# Side-chain changes in a minibinder against a DUF45 domain-containing protein

The target was a DUF45 domain-containing protein from Actinomycetota.

Target sequence: MSRAAPARPAVPTTEPEPKALDVEQPRWPFEVQVVRSTRRKRTVGAQMKGDVLFVTVPSWMSRAEEAVWRDRWADRFRRKANADRVDLRERSTTLARRYDLPRPREIHWSDGMKSQWGSCTPSISTIRLSSRLAAFPSWVLDYVIVHELAHLVVLAHNDEFWRIVHQFPKSERAIGYLIARSDDAEDID

Starting binder sequence: METLNKKERKEFIEDMEDFAKEKPDAYDEEIEELVDFVYVNFKITLEDKRKLFKIAKKIVEKYQ

Predicted complex (target, then binder):
Amino acid sequence: MSRAAPARPAVPTTEPEPKALDVEQPRWPFEVQVVRSTRRKRTVGAQMKGDVLFVTVPSWMSRAEEAVWRDRWADRFRRKANADRVDLRERSTTLARRYDLPRPREIHWSDGMKSQWGSCTPSISTIRLSSRLAAFPSWVLDYVIVHELAHLVVLAHNDEFWRIVHQFPKSERAIGYLIARSDDAEDID
Amino acid sequence: METLNKKERKEFIEDMEDFAKEKPDAYDEEIEELVDFVYVNFKITLEDKRKLFKIAKKIVEKYQ
Repeated sequence: MSRAAPARPAVPTTEPEPKALDVEQPRWPFEVQVVRSTRRKRTVGAQMKGDVLFVTVPSWMSRAEEAVWRDRWADRFRRKANADRVDLRERSTTLARRYDLPRPREIHWSDGMKSQWGSCTPSISTIRLSSRLAAFPSWVLDYVIVHELAHLVVLAHNDEFWRIVHQFPKSERAIGYLIARSDDAEDID
Repeated sequence: METLNKKERKEFIEDMEDFAKEKPDAYDEEIEELVDFVYVNFKITLEDKRKLFKIAKKIVEKYQ
């Protein structure tokens, strides 16, 4: 979903919370260890080795700063781990069949999407999705997939587009969820 | 706000070389995190941040 049109009046939803892809999992599905390095002076980095994420920080760093940068790197690796467990090809195929939409030639996670949850390039039949979605409830991820599949048929956000998208039962609820989660970017700045 | 001096820039480059050798498949966002650390902790200008990002990206590409 590219940067969506401004908020539209939406029918309120009261549906109970859905089963989430990762709601009940620990914050990080791996152990995190901090390595304080006298060699490292101007960067903080991380690497997965086995089931342990090693976050390397300069030895001069305060413990408060260490925790901030440890968590930033660990959250990044968590998003990748969550994304690796989701089969986008299979999910998009199922949703395309269910809602009578075309299948994309390619559908990929993208770690670099900061202002969009998804995008569709119809001319090459390619869909990209923010890897952050892998940690959201499945109905949120599925909404974004359906939204981008609809762009293979209708480029503009017109009445026909929304008719297609609203076939997905939790579309309004998913939109609200995504609006609320846009503020999570505050963790970056 | 300032730019990194010659010593500080050399230290950043050395750190980036070490990172790139270990993780040559790093995405742009990961490279940005490394540069953001410098931006926040050494209070450099946005212009210098952008320059460092370009340098860091070239370093990572060298090991791909």

All structures and outcomes here were predicted rather than measured, and real binding may differ.

## p.Glu30Asp

The first step shortened the binder's Glu30, which lay against target Trp73 from helix 2. The variant scored level with the parent sequence and was not kept. Asp30 retained the tryptophan contact and formed a salt bridge with target Arg76, but binder Asp15 lost a hydrogen bond to target Thr43, perhaps offsetting the gain.

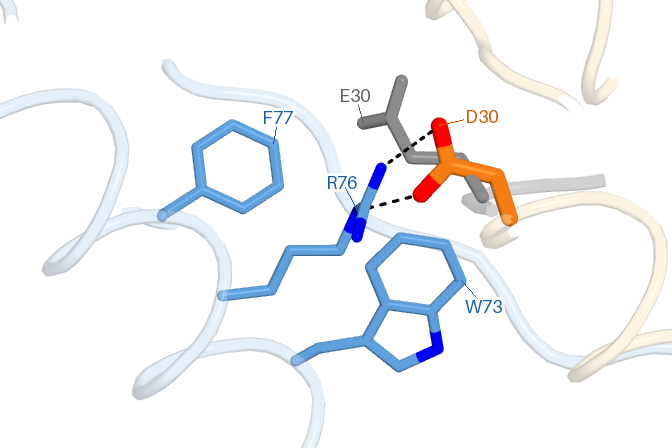
p.Glu30Asp, with the old side chain in gray, the new one in orange, and target Trp73, Arg76 and Phe77 in blue. Throughout, dashed lines are the polar contacts of just the one model drawn; the text counts only contacts that most of the models share.

## p.Phe42Tyr

Binder Phe42, in helix 2, rested on target Arg42 and Trp60. With tyrosine there, the design was predicted to bind worse and could not be placed reliably. The added hydroxyl may have been difficult to bury.

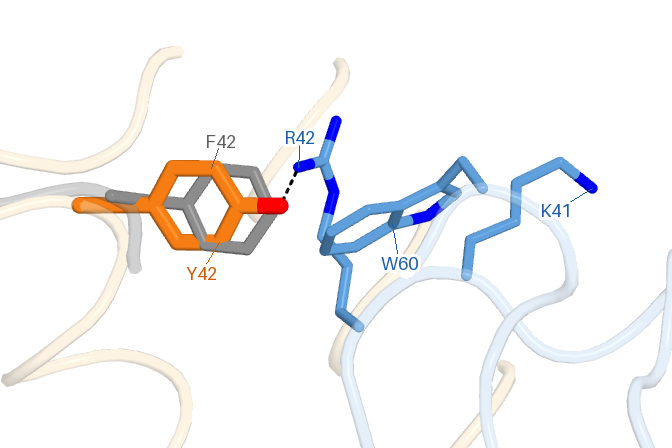
p.Phe42Tyr beside target Lys41, Arg42 and Trp60.

## p.Glu22Leu

Leucine replaced binder Glu22, a helix 1 residue that only grazed target Gln47. This change scored below the parent sequence and left the binding mode uncertain. So slight a contact did not explain the loss.

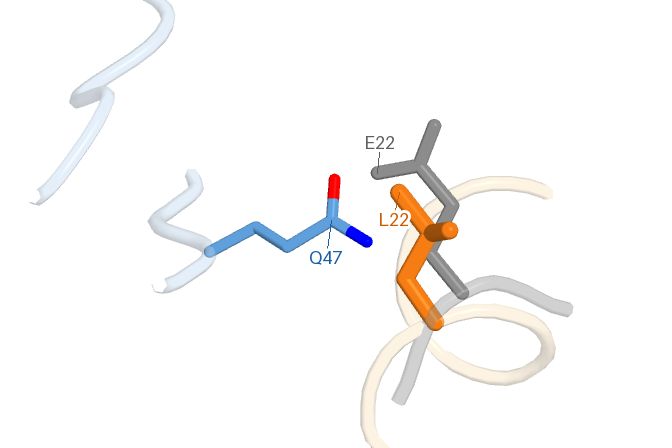
p.Glu22Leu near target Gln47.

## p.Asp15Thr

In helix 1, binder Asp15 touched target Arg40 and hydrogen-bonded to Thr43 and to the backbone of Lys41, Arg42 and Thr43 in the same target loop. Threonine was predicted to bind worse, and no dependable complex emerged. A neutral hydroxyl probably could not replace a carboxylate that accepted several backbone hydrogen bonds.

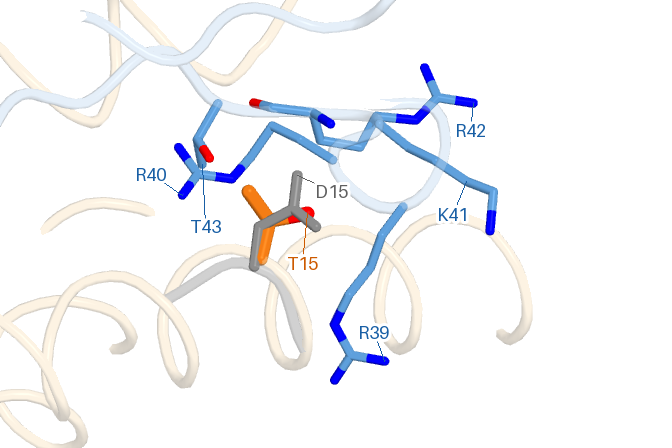
p.Asp15Thr overlaid on the parent pose, with target Arg39 through Thr43.

## p.Glu29Arg, p.Glu32Gln and p.Phe42Ile

This step altered three residues of the binder's helix 2. Glu29 lay near the like charge of target Asp111, Glu32 had no consistent partner, and Phe42 met target Arg42 and Trp60. The combination scored below the parent sequence, without a well-defined placement. Losing the aromatic ring or adding positive charge near a basic surface could have been responsible, but the effects were not separable.

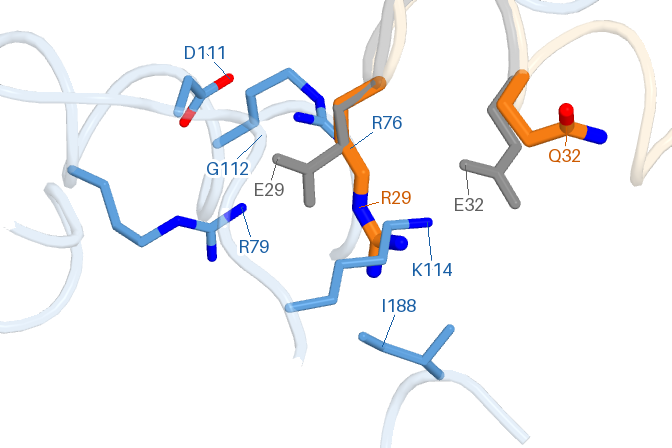
p.Glu29Arg and p.Glu32Gln overlaid on the parent pose, with target residues including Arg76, Arg79 and Asp111.

## p.Phe19Pro

Binder Phe19, in marginal contact with target Ala46, became proline. Predicted binding was worse, and the binder's position was unresolved. Proline lacks the amide hydrogen needed within a helix and may have distorted helix 1.

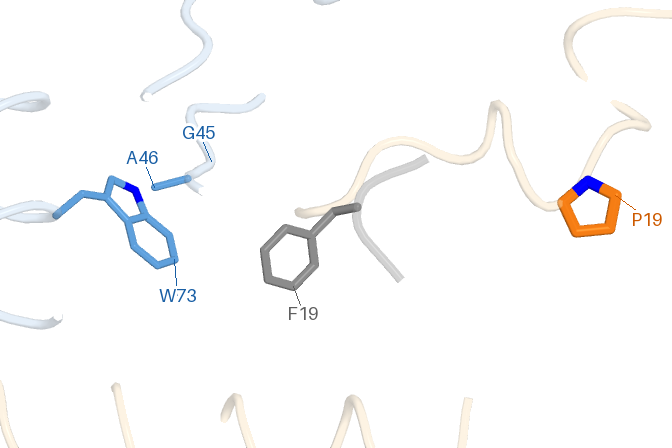
p.Phe19Pro overlaid on the parent pose, with target Gly45, Ala46 and Trp73.

## p.Asp15Leu

Leucine next took the place of binder Asp15, the hydrogen-bonding partner of the target's Lys41–Thr43 backbone. The variant scored far below the parent sequence and yielded no trustworthy arrangement. Unlike threonine, leucine has no side-chain hydrogen-bonding group at all, which may account for the larger penalty.

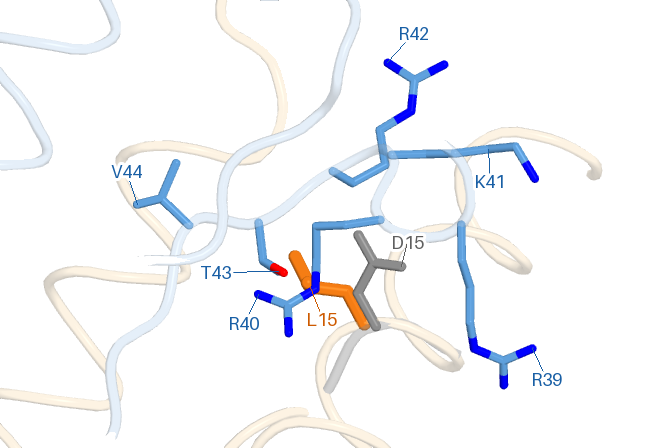
p.Asp15Leu overlaid on the parent pose, with target Arg39 through Val44.

## p.Met16Arg

Binder Met16, in helix 1, made no lasting contact with the target. Its arginine variant was predicted to bind far worse, with no reliable docking. Interface contacts offered no explanation, although the charge might have disturbed the binder's own packing or repelled the target's basic loop.

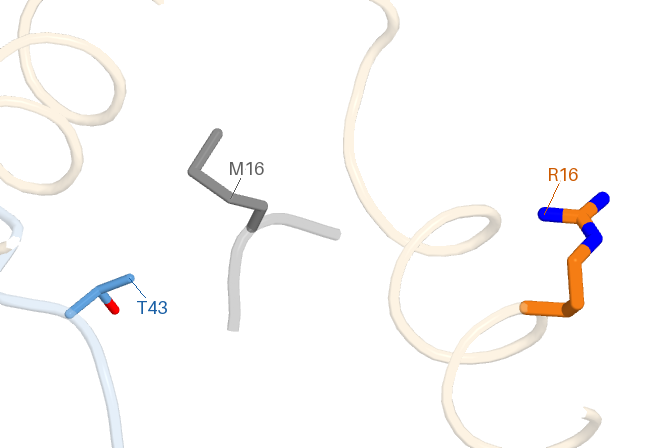
p.Met16Arg overlaid on the parent pose, with target Thr43.

## p.Glu11Asp

This change shortened binder Glu11, which reached from helix 1 to lie against target Lys41 and pair with target Arg42. The design scored below the parent sequence, and its bound geometry was uncertain. Since the charge was conserved, the reach of glutamate probably mattered.

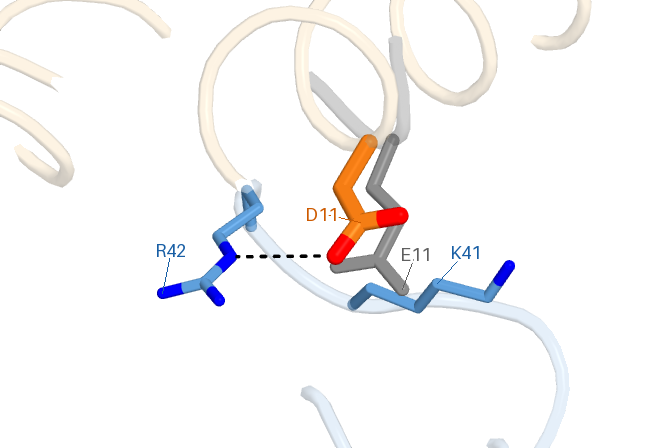
p.Glu11Asp beside target Lys41 and Arg42.

## p.Tyr27Asp

Aspartate replaced binder Tyr27, which sat in the loop between helices 1 and 2 without a stable target partner. The variant scored far above the parent sequence and succeeded it. Asp27 and binder Glu30 both formed salt bridges with target Lys80, while binder Glu33 stopped packing against target Arg76. An acid here apparently let the loop engage the basic face of the target helix.

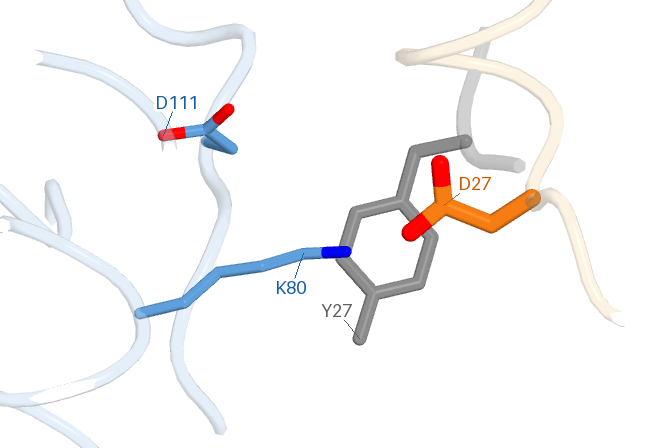
p.Tyr27Asp with target Lys80 and Asp111.

## p.Glu30Asp alongside Asp27

Binder Glu30, now touching target Trp73 and paired with target Lys80, was again shortened. This time the design was predicted to bind better, and the change was carried forward. Asp30 stayed on Trp73 and, together with binder Asp27, formed salt bridges to target Arg76. Binder Phe19 also reached Trp73, while contacts around target Thr43 were rearranged. Because the same change had been neutral beside Tyr27, its benefit seemed to depend on Asp27.

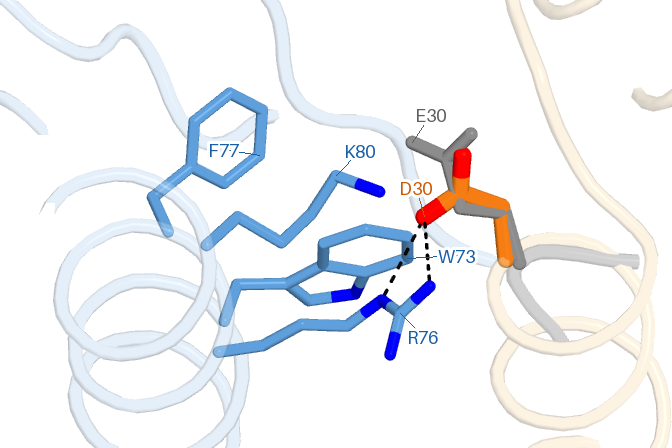
p.Glu30Asp with target Trp73, Arg76, Phe77 and Lys80.

## p.Glu33Asp

In helix 2, binder Glu33 paired with target Arg72 and leaned on target Trp73. Aspartate left predicted binding about the same and was not retained. It instead contacted target Trp69 and Arg76. Binder Glu29 gained a salt bridge to target Arg79, but binder Asp27 lost its bridges to target Arg76 and Lys80, suggesting an even exchange.

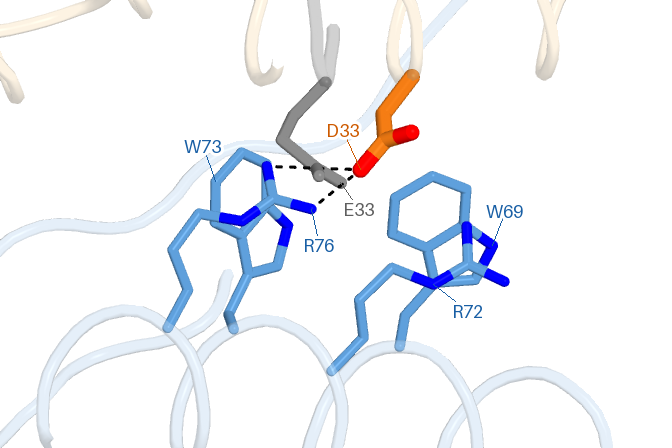
p.Glu33Asp among target Trp69, Arg72, Trp73 and Arg76.

## p.Asn41Met

Binder Asn41, a helix 2 residue then resting on target Trp60, became methionine. Scoring above the parent sequence, this variant took its place. Met41 packed against target Trp60, Glu65 and Trp69, and binder Val40 also met Trp69. Binder Asp15 regained its hydrogen bond to target Thr43. A flexible, nonpolar side chain probably suited the two tryptophans better than a short amide.

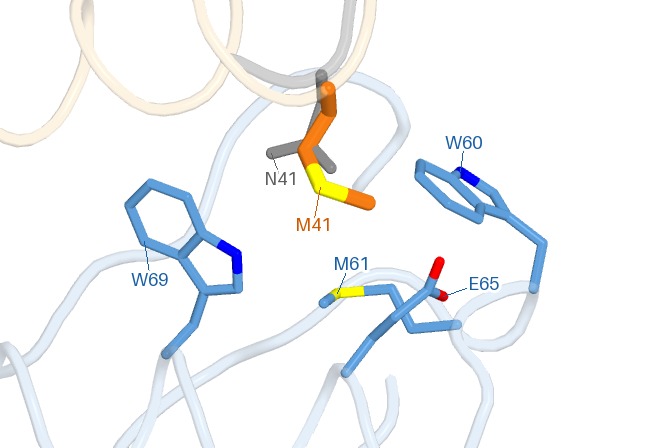
p.Asn41Met with target Trp60, Met61, Glu65 and Trp69.

## p.Lys23Asn, p.Glu33Met and p.Leu34Val

Three binder residues changed together. Lys23, in the loop, only brushed target Ala46, Gln47 and Phe77. In helix 2, Glu33 contacted target Arg72 and Trp73, and Leu34 lay on target Thr43 and Trp73. The combination was predicted to bind better and became the parent sequence.

Asn23 hydrogen-bonded to the backbone of target Ala46, Met33 lay along target Arg72, Trp73 and Arg76, and Val34 kept leucine's partners. Binder Glu29 gained a salt bridge to target Arg79, whereas binder Asp27 lost target Lys80 and binder Met41 lost target Trp69. The new hydrogen bond and broader packing may have outweighed the losses, but no single change could be credited.

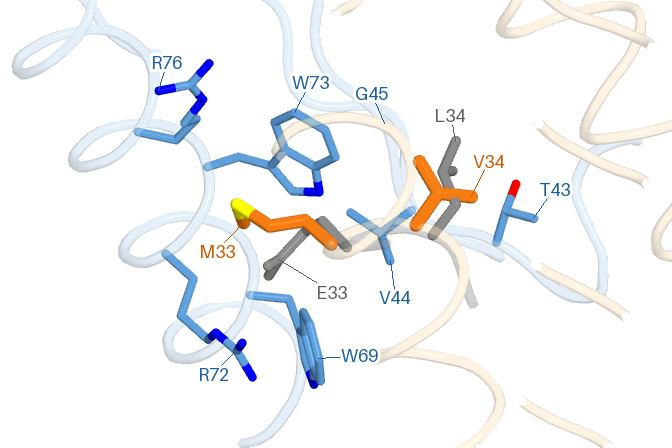
p.Glu33Met and p.Leu34Val with target residues including Thr43, Arg72, Trp73 and Arg76.

## p.Glu8Val

Valine replaced binder Glu8, which packed against target Arg42 from helix 1 and formed a salt bridge with it. The variant scored on a par with the parent sequence and was set aside. Val8 preserved only the packing, so the bridge appeared dispensable, perhaps because binder Glu11 also paired with that arginine.

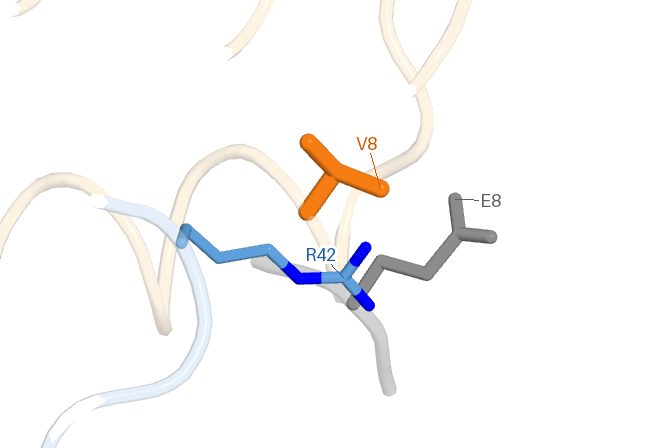
p.Glu8Val beside target Arg42.

## The resulting design and the target's preferences

The best design carried p.Lys23Asn, p.Tyr27Asp, p.Glu30Asp, p.Glu33Met, p.Leu34Val and p.Asn41Met. It scored far above the starting sequence, with a confidently predicted interface.

Final binder sequence: METLNKKERKEFIEDMEDFAKENPDADDEDIEMVVDFVYVMFKITLEDKRKLFKIAKKIVEKYQ

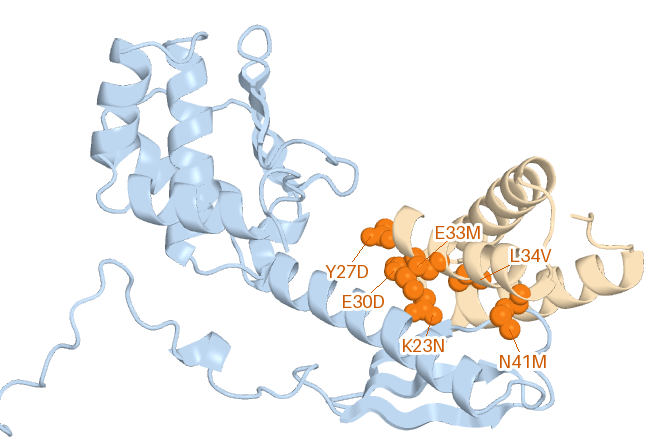
The final complex, with the target in pale blue, the binder in pale orange, and side chains that differ from the start as orange spheres.

The predictions favored a binder that offered acids to two basic regions of the target. At the target's Arg39–Thr43 loop, they preferred aspartate at binder position 15 for backbone hydrogen bonds and the longer glutamate at position 11, while position 8 tolerated losing its charge. Near target Arg76 and Lys80, they favored aspartate at binder position 27, the largest single gain, and then at position 30.

Around the target's tryptophans, the predictions favored nonpolar side chains, with binder Met41 and Phe42 against Trp60. Binder Phe37 packed broadly across target residues including Trp60 and Trp69 but was never varied, and binder Asn23, Met33 and Val34 were supported only as a group. The predictions argued against threonine or leucine at binder position 15, aspartate at 11, arginine at 16, proline at 19, leucine at 22 and tyrosine at 42.